# A nanobody against a bacterial sugar phosphate isomerase/epimerase

The target is a bacterial sugar phosphate isomerase/epimerase, or possibly one domain of it: MPKRKQMLHILKTPTDDLQRTFMYALSLGYSCLQIPLFEMEGEAPDYDELIDLIFDFDEVICWW

The starting binder is a 122-residue nanobody: EVQLVESGGGLVQPGGSLRLSCAASGFIQSILKIGWFRQAPGQEREFVAWIRWLGSPAYYSDSAKGRFTISRDNAKNTVYLQMNSLKPEDTGVYFCAKSSLPLRRSYYYDSWGQGTQVTVSS

Here is the predicted structure of the unmutated complex.
């Protein structure tokens, strides 16, 4: 059986209700992961891990 | 919020095997990776292995390489740690933890299980 496609949501700011509704609609039919970068509080991400993650997913949406 | 529950610990003889389970529930879309850690009495918590919740990468500490295998079953929302060729120095409480952030592996795990005891002795 083919696996579900995977969608990555990268969150640069906290989400509001409208954005969450839109994210839900876009995510239908996908296995999803949400990465809350806004929680890093000024620390830099591990960019090697972030790049590997981005290329491992079928769709990537960044929200700011 | 994510809840993590470990199971599968126990008493085993040197050279034996155990399989630990980490069952996740709650908002699993926030799980970037699951890591296993262990802590012996009087010692700091030690990284053992992590696996990406979605995708391929897994990584092992030097002490785990070649003996331990981390895997996942996303249909059951569960991560496993298969531990083979166990030694007395593997004794300790084993914890699983989740991270939502792409940070260095030992730094930001934001939800932790209660732990499961592994004892390796003759």
């Amino acid at each position: 059986m083919p696996k579900r496609k995977q969608m990555l949501h990268i969150l640069k700011t906290p989400t509001d209700d409208l954005q969450r509704t839109f994210m839900y609609a876009l995510s239908l039919g996908y296995s999803c992961l949400q990465i809350p970068l806004f929680e890093m509080e000024g620390e830099a991400p591990d960019y090697d891990e972030l790049i590997d993650l981005i290329f491992d997913f079928d769709e990537v949406i960044c929200w700011w | 919020e994510v809840q993590l529950v470990e199971s599968g610990g126990g008493l085993v003889q040197p050279g034996g095997s155990l399989r630990l389970s980490c069952a996740a529930s709650g908002f699993i879309q926030s799980i970037l990776k699951i890591g296993w850690f262990r802590q012996a009495p009087g010692q700091e918590r030690e990284f053992v292995a992590w696996i990406r919740w979605l995708g391929s990468p897994a990584y092992y500490s030097d002490s785990a390489k070649g003996r331990f295998t981390i895997s996942r079953d996303n249909a059951k929302n569960t991560v496993y740690l298969q531990m083979n060729s166990l030694k007395p120095e593997d004794t300790g409480v084993y914890f699983c933890a989740k991270s939502s952030l792409p940070l260095r592996r030992s730094y930001y795990y934001d939800s932790w299980g209660q732990g499961t005891q592994v004892t390796v002795s003759s």

The site combines a strand, target S31 to P36, with neighbouring helices and loops. These present hydrophobic side chains, including target L37, M40, L53 and F57, among many acidic ones: E39, E43, D46, E49, D52 and D56. The binder's CDR1 lies against the strand, CDR2 reaches toward target L53, D56 and F57, and CDR3 covers the region from target I35 to L50. Numbering is sequential along each chain and follows no antibody scheme.

Nothing here is measured in the lab: both the structures and the effect of each mutation come from a prediction model. Each round makes one mutation in the template, meaning the best design so far, and only an improvement is carried forward.

## CDR2 at the strand and CDR3 near target M40

Round 1 is L54F in CDR2, where the leucine rests against target S31 and F57. Computed binding goes up, and the mutant becomes the template. The phenylalanine keeps target F57 and, in place of S31, reaches Q6, C32 and L33. A broad, flat ring probably spans the space between the strand and F57 better than leucine can.

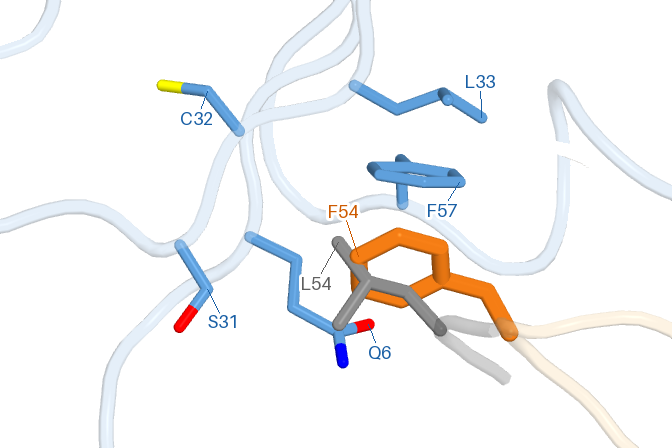
Binder L54F with target Q6, S31, C32, L33 and F57, showing the old side chain in gray, the new one in orange and the target's residues in blue. These views use one predicted model apiece and draw its polar contacts as dashes; only those that persist from model to model count as bonds in the text.

Round 2, L103S, replaces a CDR3 leucine that lies on target M40 and E43. The mutant is a better predicted binder, so S103 joins F54 in the template. The serine only grazes target M40, E43, D46 and E49, but elsewhere binder R52 gains a salt bridge to target D52, binder R104 gains one to target D46, and binder F54 touches target S31. A small polar residue may suit these acidic surroundings better and let the neighbouring side chains settle.

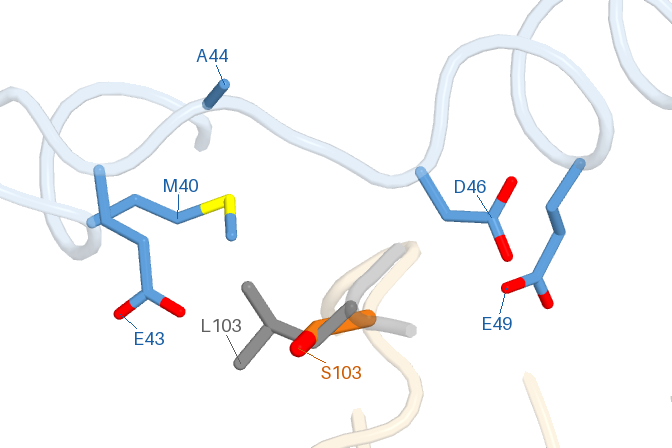
Binder L103S among target M40, E43, A44, D46 and E49.

In round 3, S100N enlarges a CDR3 serine that sits against target P36. This is predicted to weaken binding. The asparagine still meets P36, and binder L32 picks up target I35, but binder F27 leaves target Q34 and binder Y107 loses its hydrogen bond to target E43. The extra bulk may nudge both loops out of position.

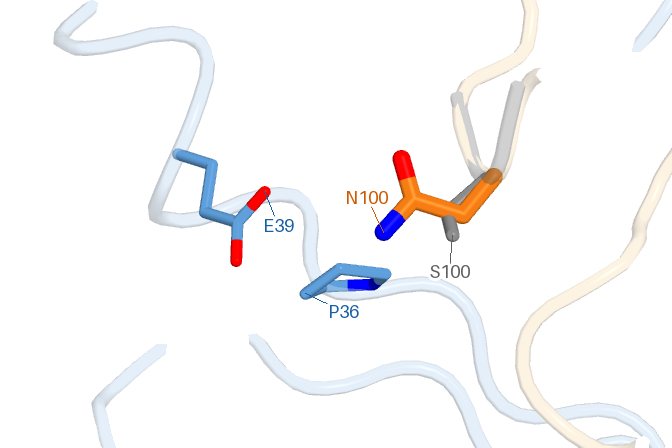
Binder S100N beside target P36 and E39.

## Around the helix at target E49 and L53

Round 4 makes L32F in CDR1, at a leucine in contact with target L33 and L53. By the model, the mutant is less likely to bind. The ring keeps target L53 but exchanges L33 for I35 and E49, while binder F54, P102 and Y107 lose their respective contacts with target S31, E49 and E43. It seems to find room at the expense of other residues.

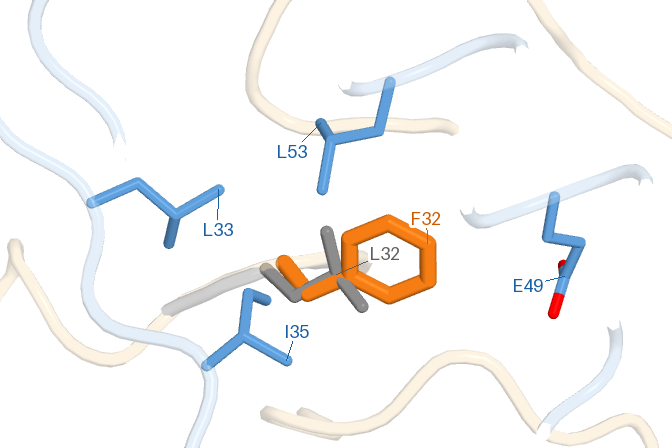
Binder L32F with target L33, I35, E49 and L53.

Round 5 is R52K. This CDR2 arginine forms salt bridges with target D52 and D56 and leans on L53. Computed binding goes down. Lysine carries the same charge, yet it makes only glancing contact with target E49, D52 and L53, and the salt bridges are gone. The position probably depends on arginine's reach and its wide guanidinium group, which can engage several carboxylates at once.

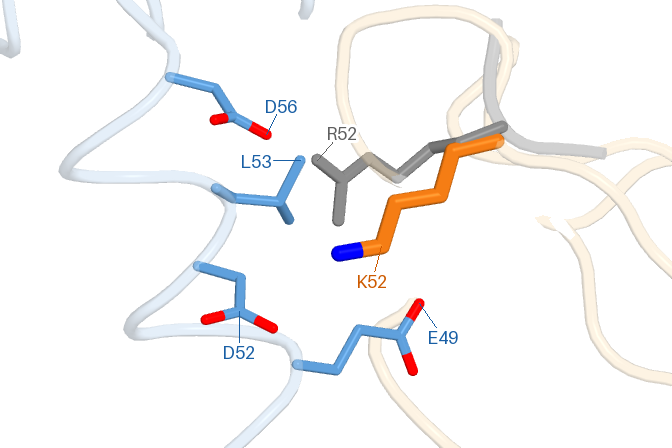
Binder R52K facing target E49, D52, L53 and D56.

Round 6, P102I, changes a CDR3 proline that nestles among target I35, L37, E49 and L50 and shares a main-chain hydrogen bond with target D46. The result is a poorer predicted binder. Isoleucine keeps that bond and, although it loses target L37, adds side-chain contact with P45, D46 and L53. New contacts appear elsewhere too, while binder Y108 leaves target M40. The contacts alone do not explain the decline, which may reflect the loss of proline's restraint on the loop.

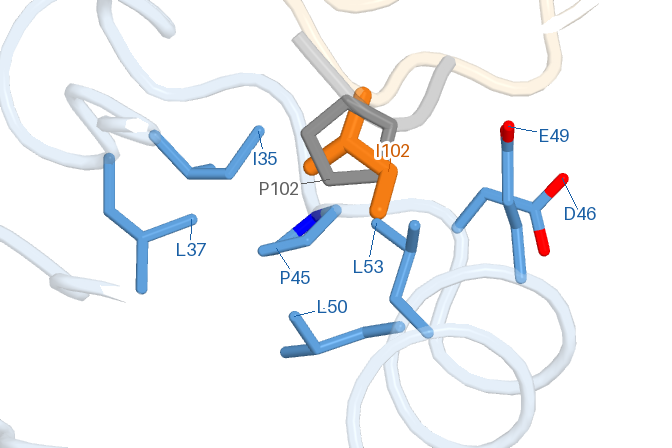
Binder P102I among target I35, L37, P45, D46, E49, L50 and L53.

## The strand edge and the neighbouring helix

Round 7 makes Q29S in CDR1. The glutamine touches target C32, and its backbone hydrogen-bonds to the backbone of target Q34. Computed binding is essentially unchanged, and the template keeps Q29. Serine preserves the bond to Q34 and makes its own to the backbone of C32. Pairing through the main chain plausibly leaves some freedom in the choice of side chain.

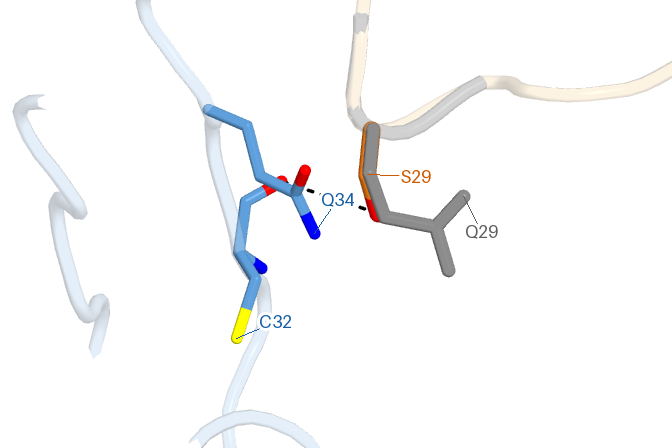
Binder Q29S alongside target C32 and Q34.

Round 8 is P102Y, at the proline that fits against target I35, L37, E49 and L50 and bonds to the D46 backbone. The model makes this mutant far less likely to bind. It yields no reliable arrangement of the complex, so there are no new contacts to interpret. Tyrosine may be too large for the space, and it also gives up proline's rigidity.

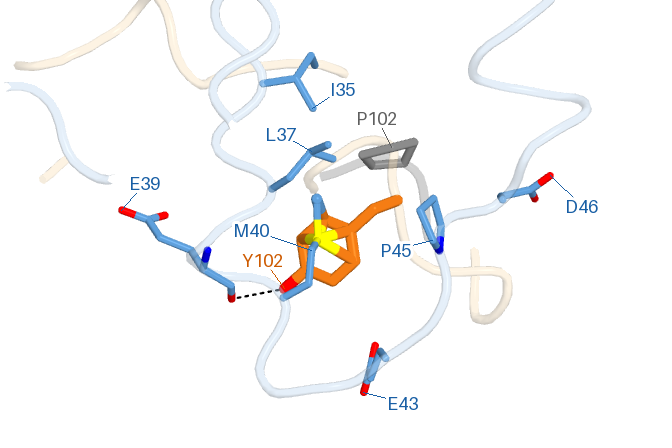
Binder P102Y with target I35, L37, E39, M40, E43, P45 and D46.

In round 9, K33R replaces a CDR1 lysine that forms a salt bridge with target E49. The mutation is predicted to strengthen binding, and the template now carries R33, F54 and S103. The arginine keeps the bridge, and binder R52 now pairs with target E49 as well. The benefit probably comes from a better-organized network of charges around that glutamate, since the binder's net charge is the same.

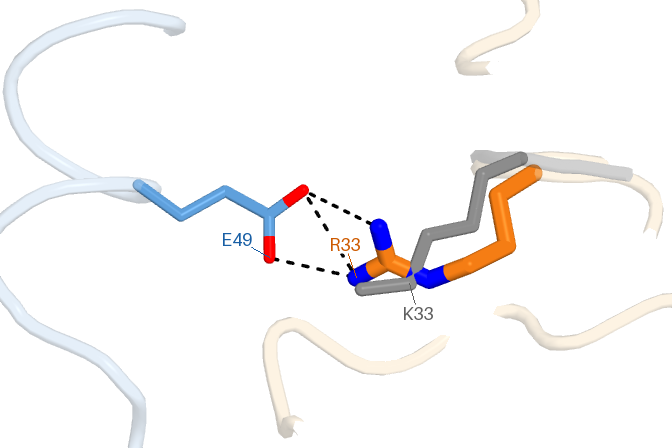
Binder K33R opposite target E49.

## CDR2 and the rim of the site

Round 10, F54Y, adds a hydroxyl to the ring that lies against target Q6, C32, L33 and F57. The mutant is about as likely to bind, by the model, and F54 stays. Tyrosine still covers target Q6, L33 and F57, and it hydrogen-bonds to the backbone of C32. The ring appears to be what counts, with the new bond perhaps only repaying the cost of taking a hydroxyl out of water.

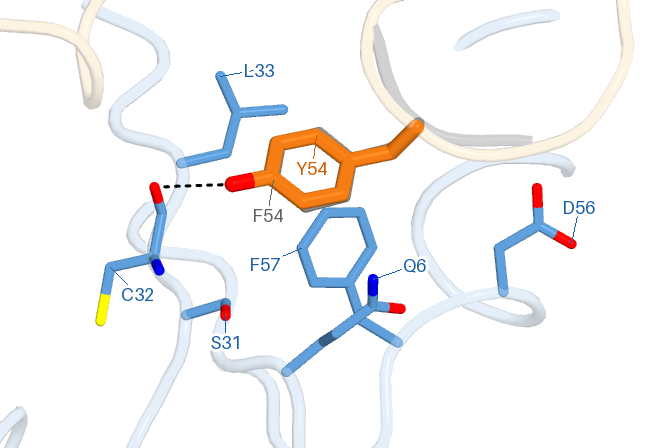
Binder F54Y with target Q6, S31, C32, L33, D56 and F57.

Round 11 makes R104L in CDR3, where the arginine has a salt bridge to target D46. Computed binding holds level, and the template retains R104. The leucine finds no lasting contact with the target. That suggests the bridge is worth little, as is common for ion pairs open to solvent, and that it is unlikely to explain the gain in round 2.

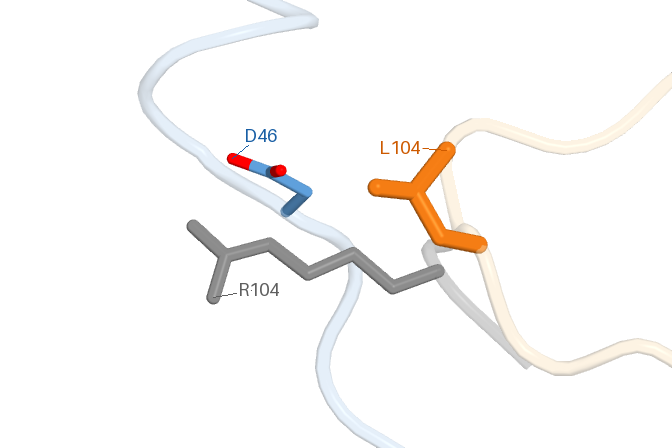
Binder R104L near target D46.

Round 12 is A58T, at a CDR2 alanine with no consistent target contact. Predicted binding is about the same, so the alanine remains. Threonine does not engage the target either. Binder L101 gains a contact with target E39, to no evident effect, and position 58 probably lies too far out to matter much.

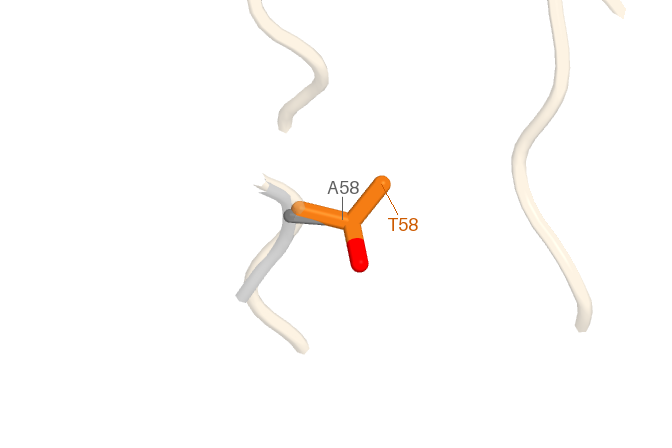
Binder A58T, with no target residue near enough to draw.

In round 13, F54I puts a branched aliphatic side chain in place of the ring touching target Q6, C32, L33 and F57. Computed binding falls. Isoleucine reaches only target F57, and binder R52 loses its bridge to target D52. As with the original leucine, being hydrophobic seems insufficient without the size and shape to span the patch.

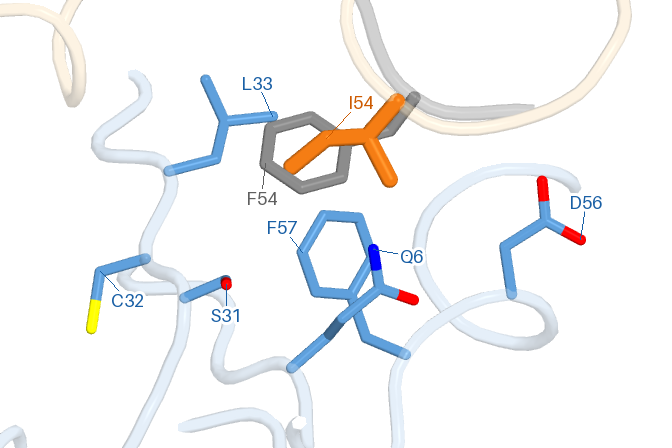
Binder F54I with target Q6, S31, C32, L33, D56 and F57.

## CDR3 between target I35 and D46

Round 14 is P102L. In the current template the proline contacts target I35, L37, P45 and E49, with its main-chain bond to D46. The mutant is a far poorer predicted binder. Leucine keeps the bond and touches target I35, E49 and L50, but misses L37 and P45. Amid other shifts, binder L101 comes off target P36 and binder R105 loses a salt bridge to target E43, which suggests that the wider loop is disturbed. The contacts do not clearly show why leucine fares worse than isoleucine did.

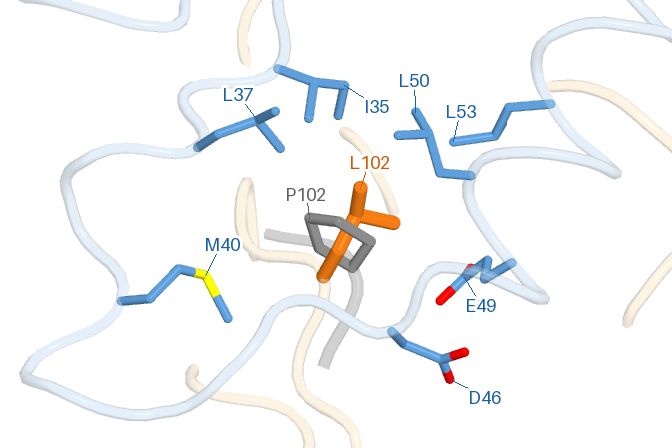
Binder P102L among target I35, L37, M40, D46, E49, L50 and L53.

Round 15, P102A, puts a small side chain at the same proline, beside target I35, L37, P45 and E49. Computed binding drops sharply. The bond to target D46 survives, but the alanine side chain meets only L50. Binder S103 gains a hydrogen bond to target E43, while binder R105 and Y107 let go of that residue and binder Y108 leaves target M40. With small, branched and aromatic replacements all predicted to do worse, the likeliest reading is that proline both fits this hollow and holds CDR3 in shape.

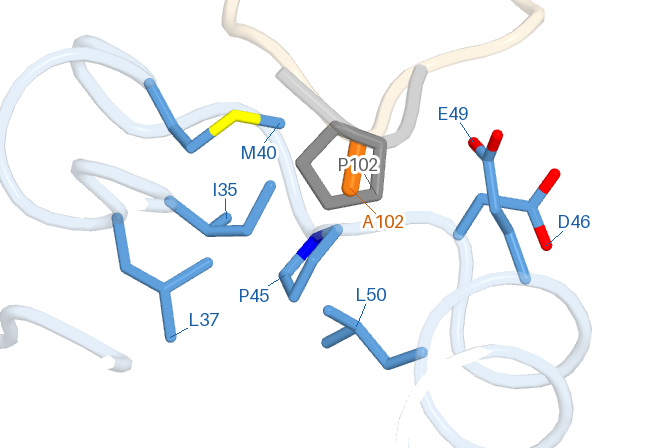
Binder P102A among target I35, L37, M40, P45, D46, E49 and L50.

## The surface around target L33, D52 and F57

Round 16 makes L32E, at the CDR1 leucine resting on target L33 and L53. This is predicted to weaken binding greatly. Glutamate still touches both and adds target I35, but binder R52 loses its bridges to target E49 and D52, while binder R104 takes up E49. A carboxylate is probably costly to bury against hydrophobic residues, especially beside an acidic helix. Keeping a contact is little help if its chemistry is mismatched.

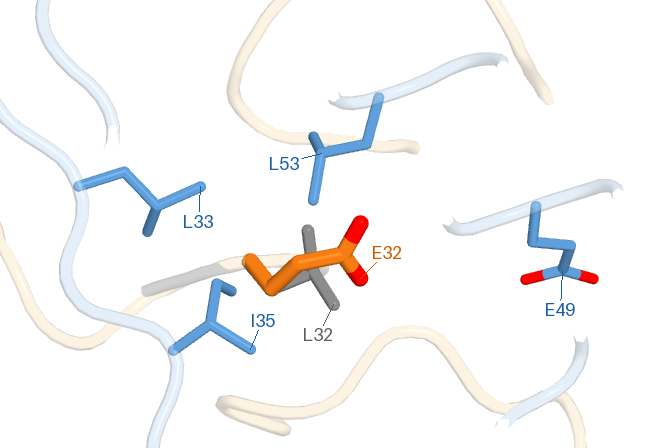
Binder L32E with target L33, I35, E49 and L53.

Round 17, F54K, puts a flexible, positive side chain where the ring meets target Q6, C32, L33 and F57. By the model, the mutant is much less likely to bind. Lysine hydrogen-bonds to target S31 and still touches F57, but the ring's other contacts disappear, as does the bridge from binder R52 to target D52. Although the site is acidic overall, this patch appears to favor aromatic surface over a charge.

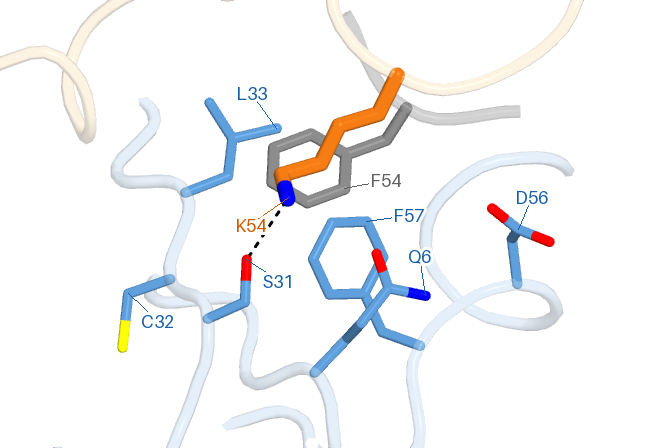
Binder F54K with target Q6, S31, C32, L33, D56 and F57.

Round 18 is P57R, at a CDR2 proline that just brushes target D52. Computed binding hardly moves, and the template keeps P57. The arginine forms a salt bridge with D52, and binder L101 gains contact with target E39. Binder R52 already pairs with that aspartate, so another partner may have little to add.

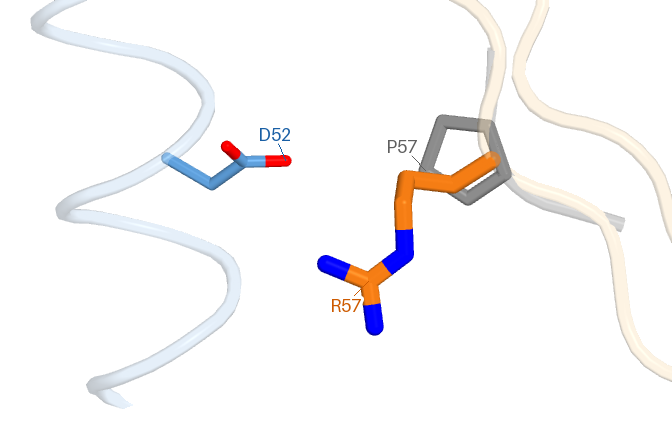
Binder P57R next to target D52.

## The interface as a whole

The best design is the template from round 9, carrying K33R, L54F and L103S: EVQLVESGGGLVQPGGSLRLSCAASGFIQSILRIGWFRQAPGQEREFVAWIRWFGSPAYYSDSAKGRFTISRDNAKNTVYLQMNSLKPEDTGVYFCAKSSLPSRRSYYYDSWGQGTQVTVSS

It is a far better predicted binder than the starting nanobody, and its interface is modelled with confidence.

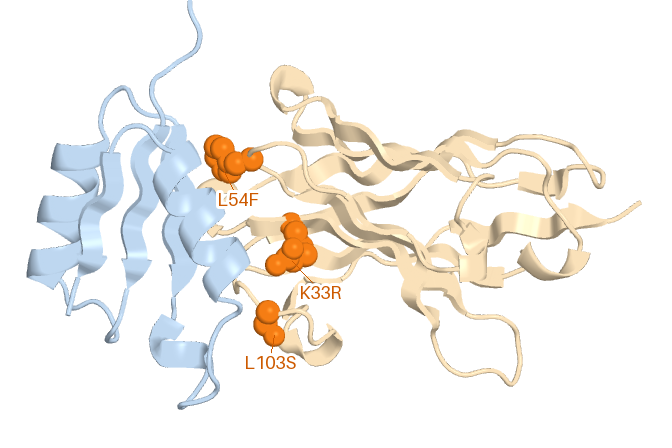
The whole final complex, with the target in pale blue, the binder in pale orange and the side chains that differ from the start as orange spheres.

The predictions favor a binder that fits the target's hydrophobic patches closely and meets its acidic helix with arginines. Binder position 54 does best with an aromatic ring, phenylalanine or tyrosine, between the target strand and F57. Binder position 102 calls for proline against target I35, L37 and P45, and binder position 32 suits leucine against target L33 and L53. At binder positions 33 and 52, arginine is preferred to lysine for engaging target E49 and D52. In CDR3, serine is favored over asparagine at 100 and over leucine at 103.

There is more latitude at binder positions 29, 57, 58 and 104, where the substitutions tried leave computed binding about the same, even when they add or remove a salt bridge. The predictions argue against extra bulk at binder 32 or 100 and an aliphatic residue at 54, and most strongly against replacing P102 or putting a charge on the hydrophobic patches, as glutamate at 32 and lysine at 54 do.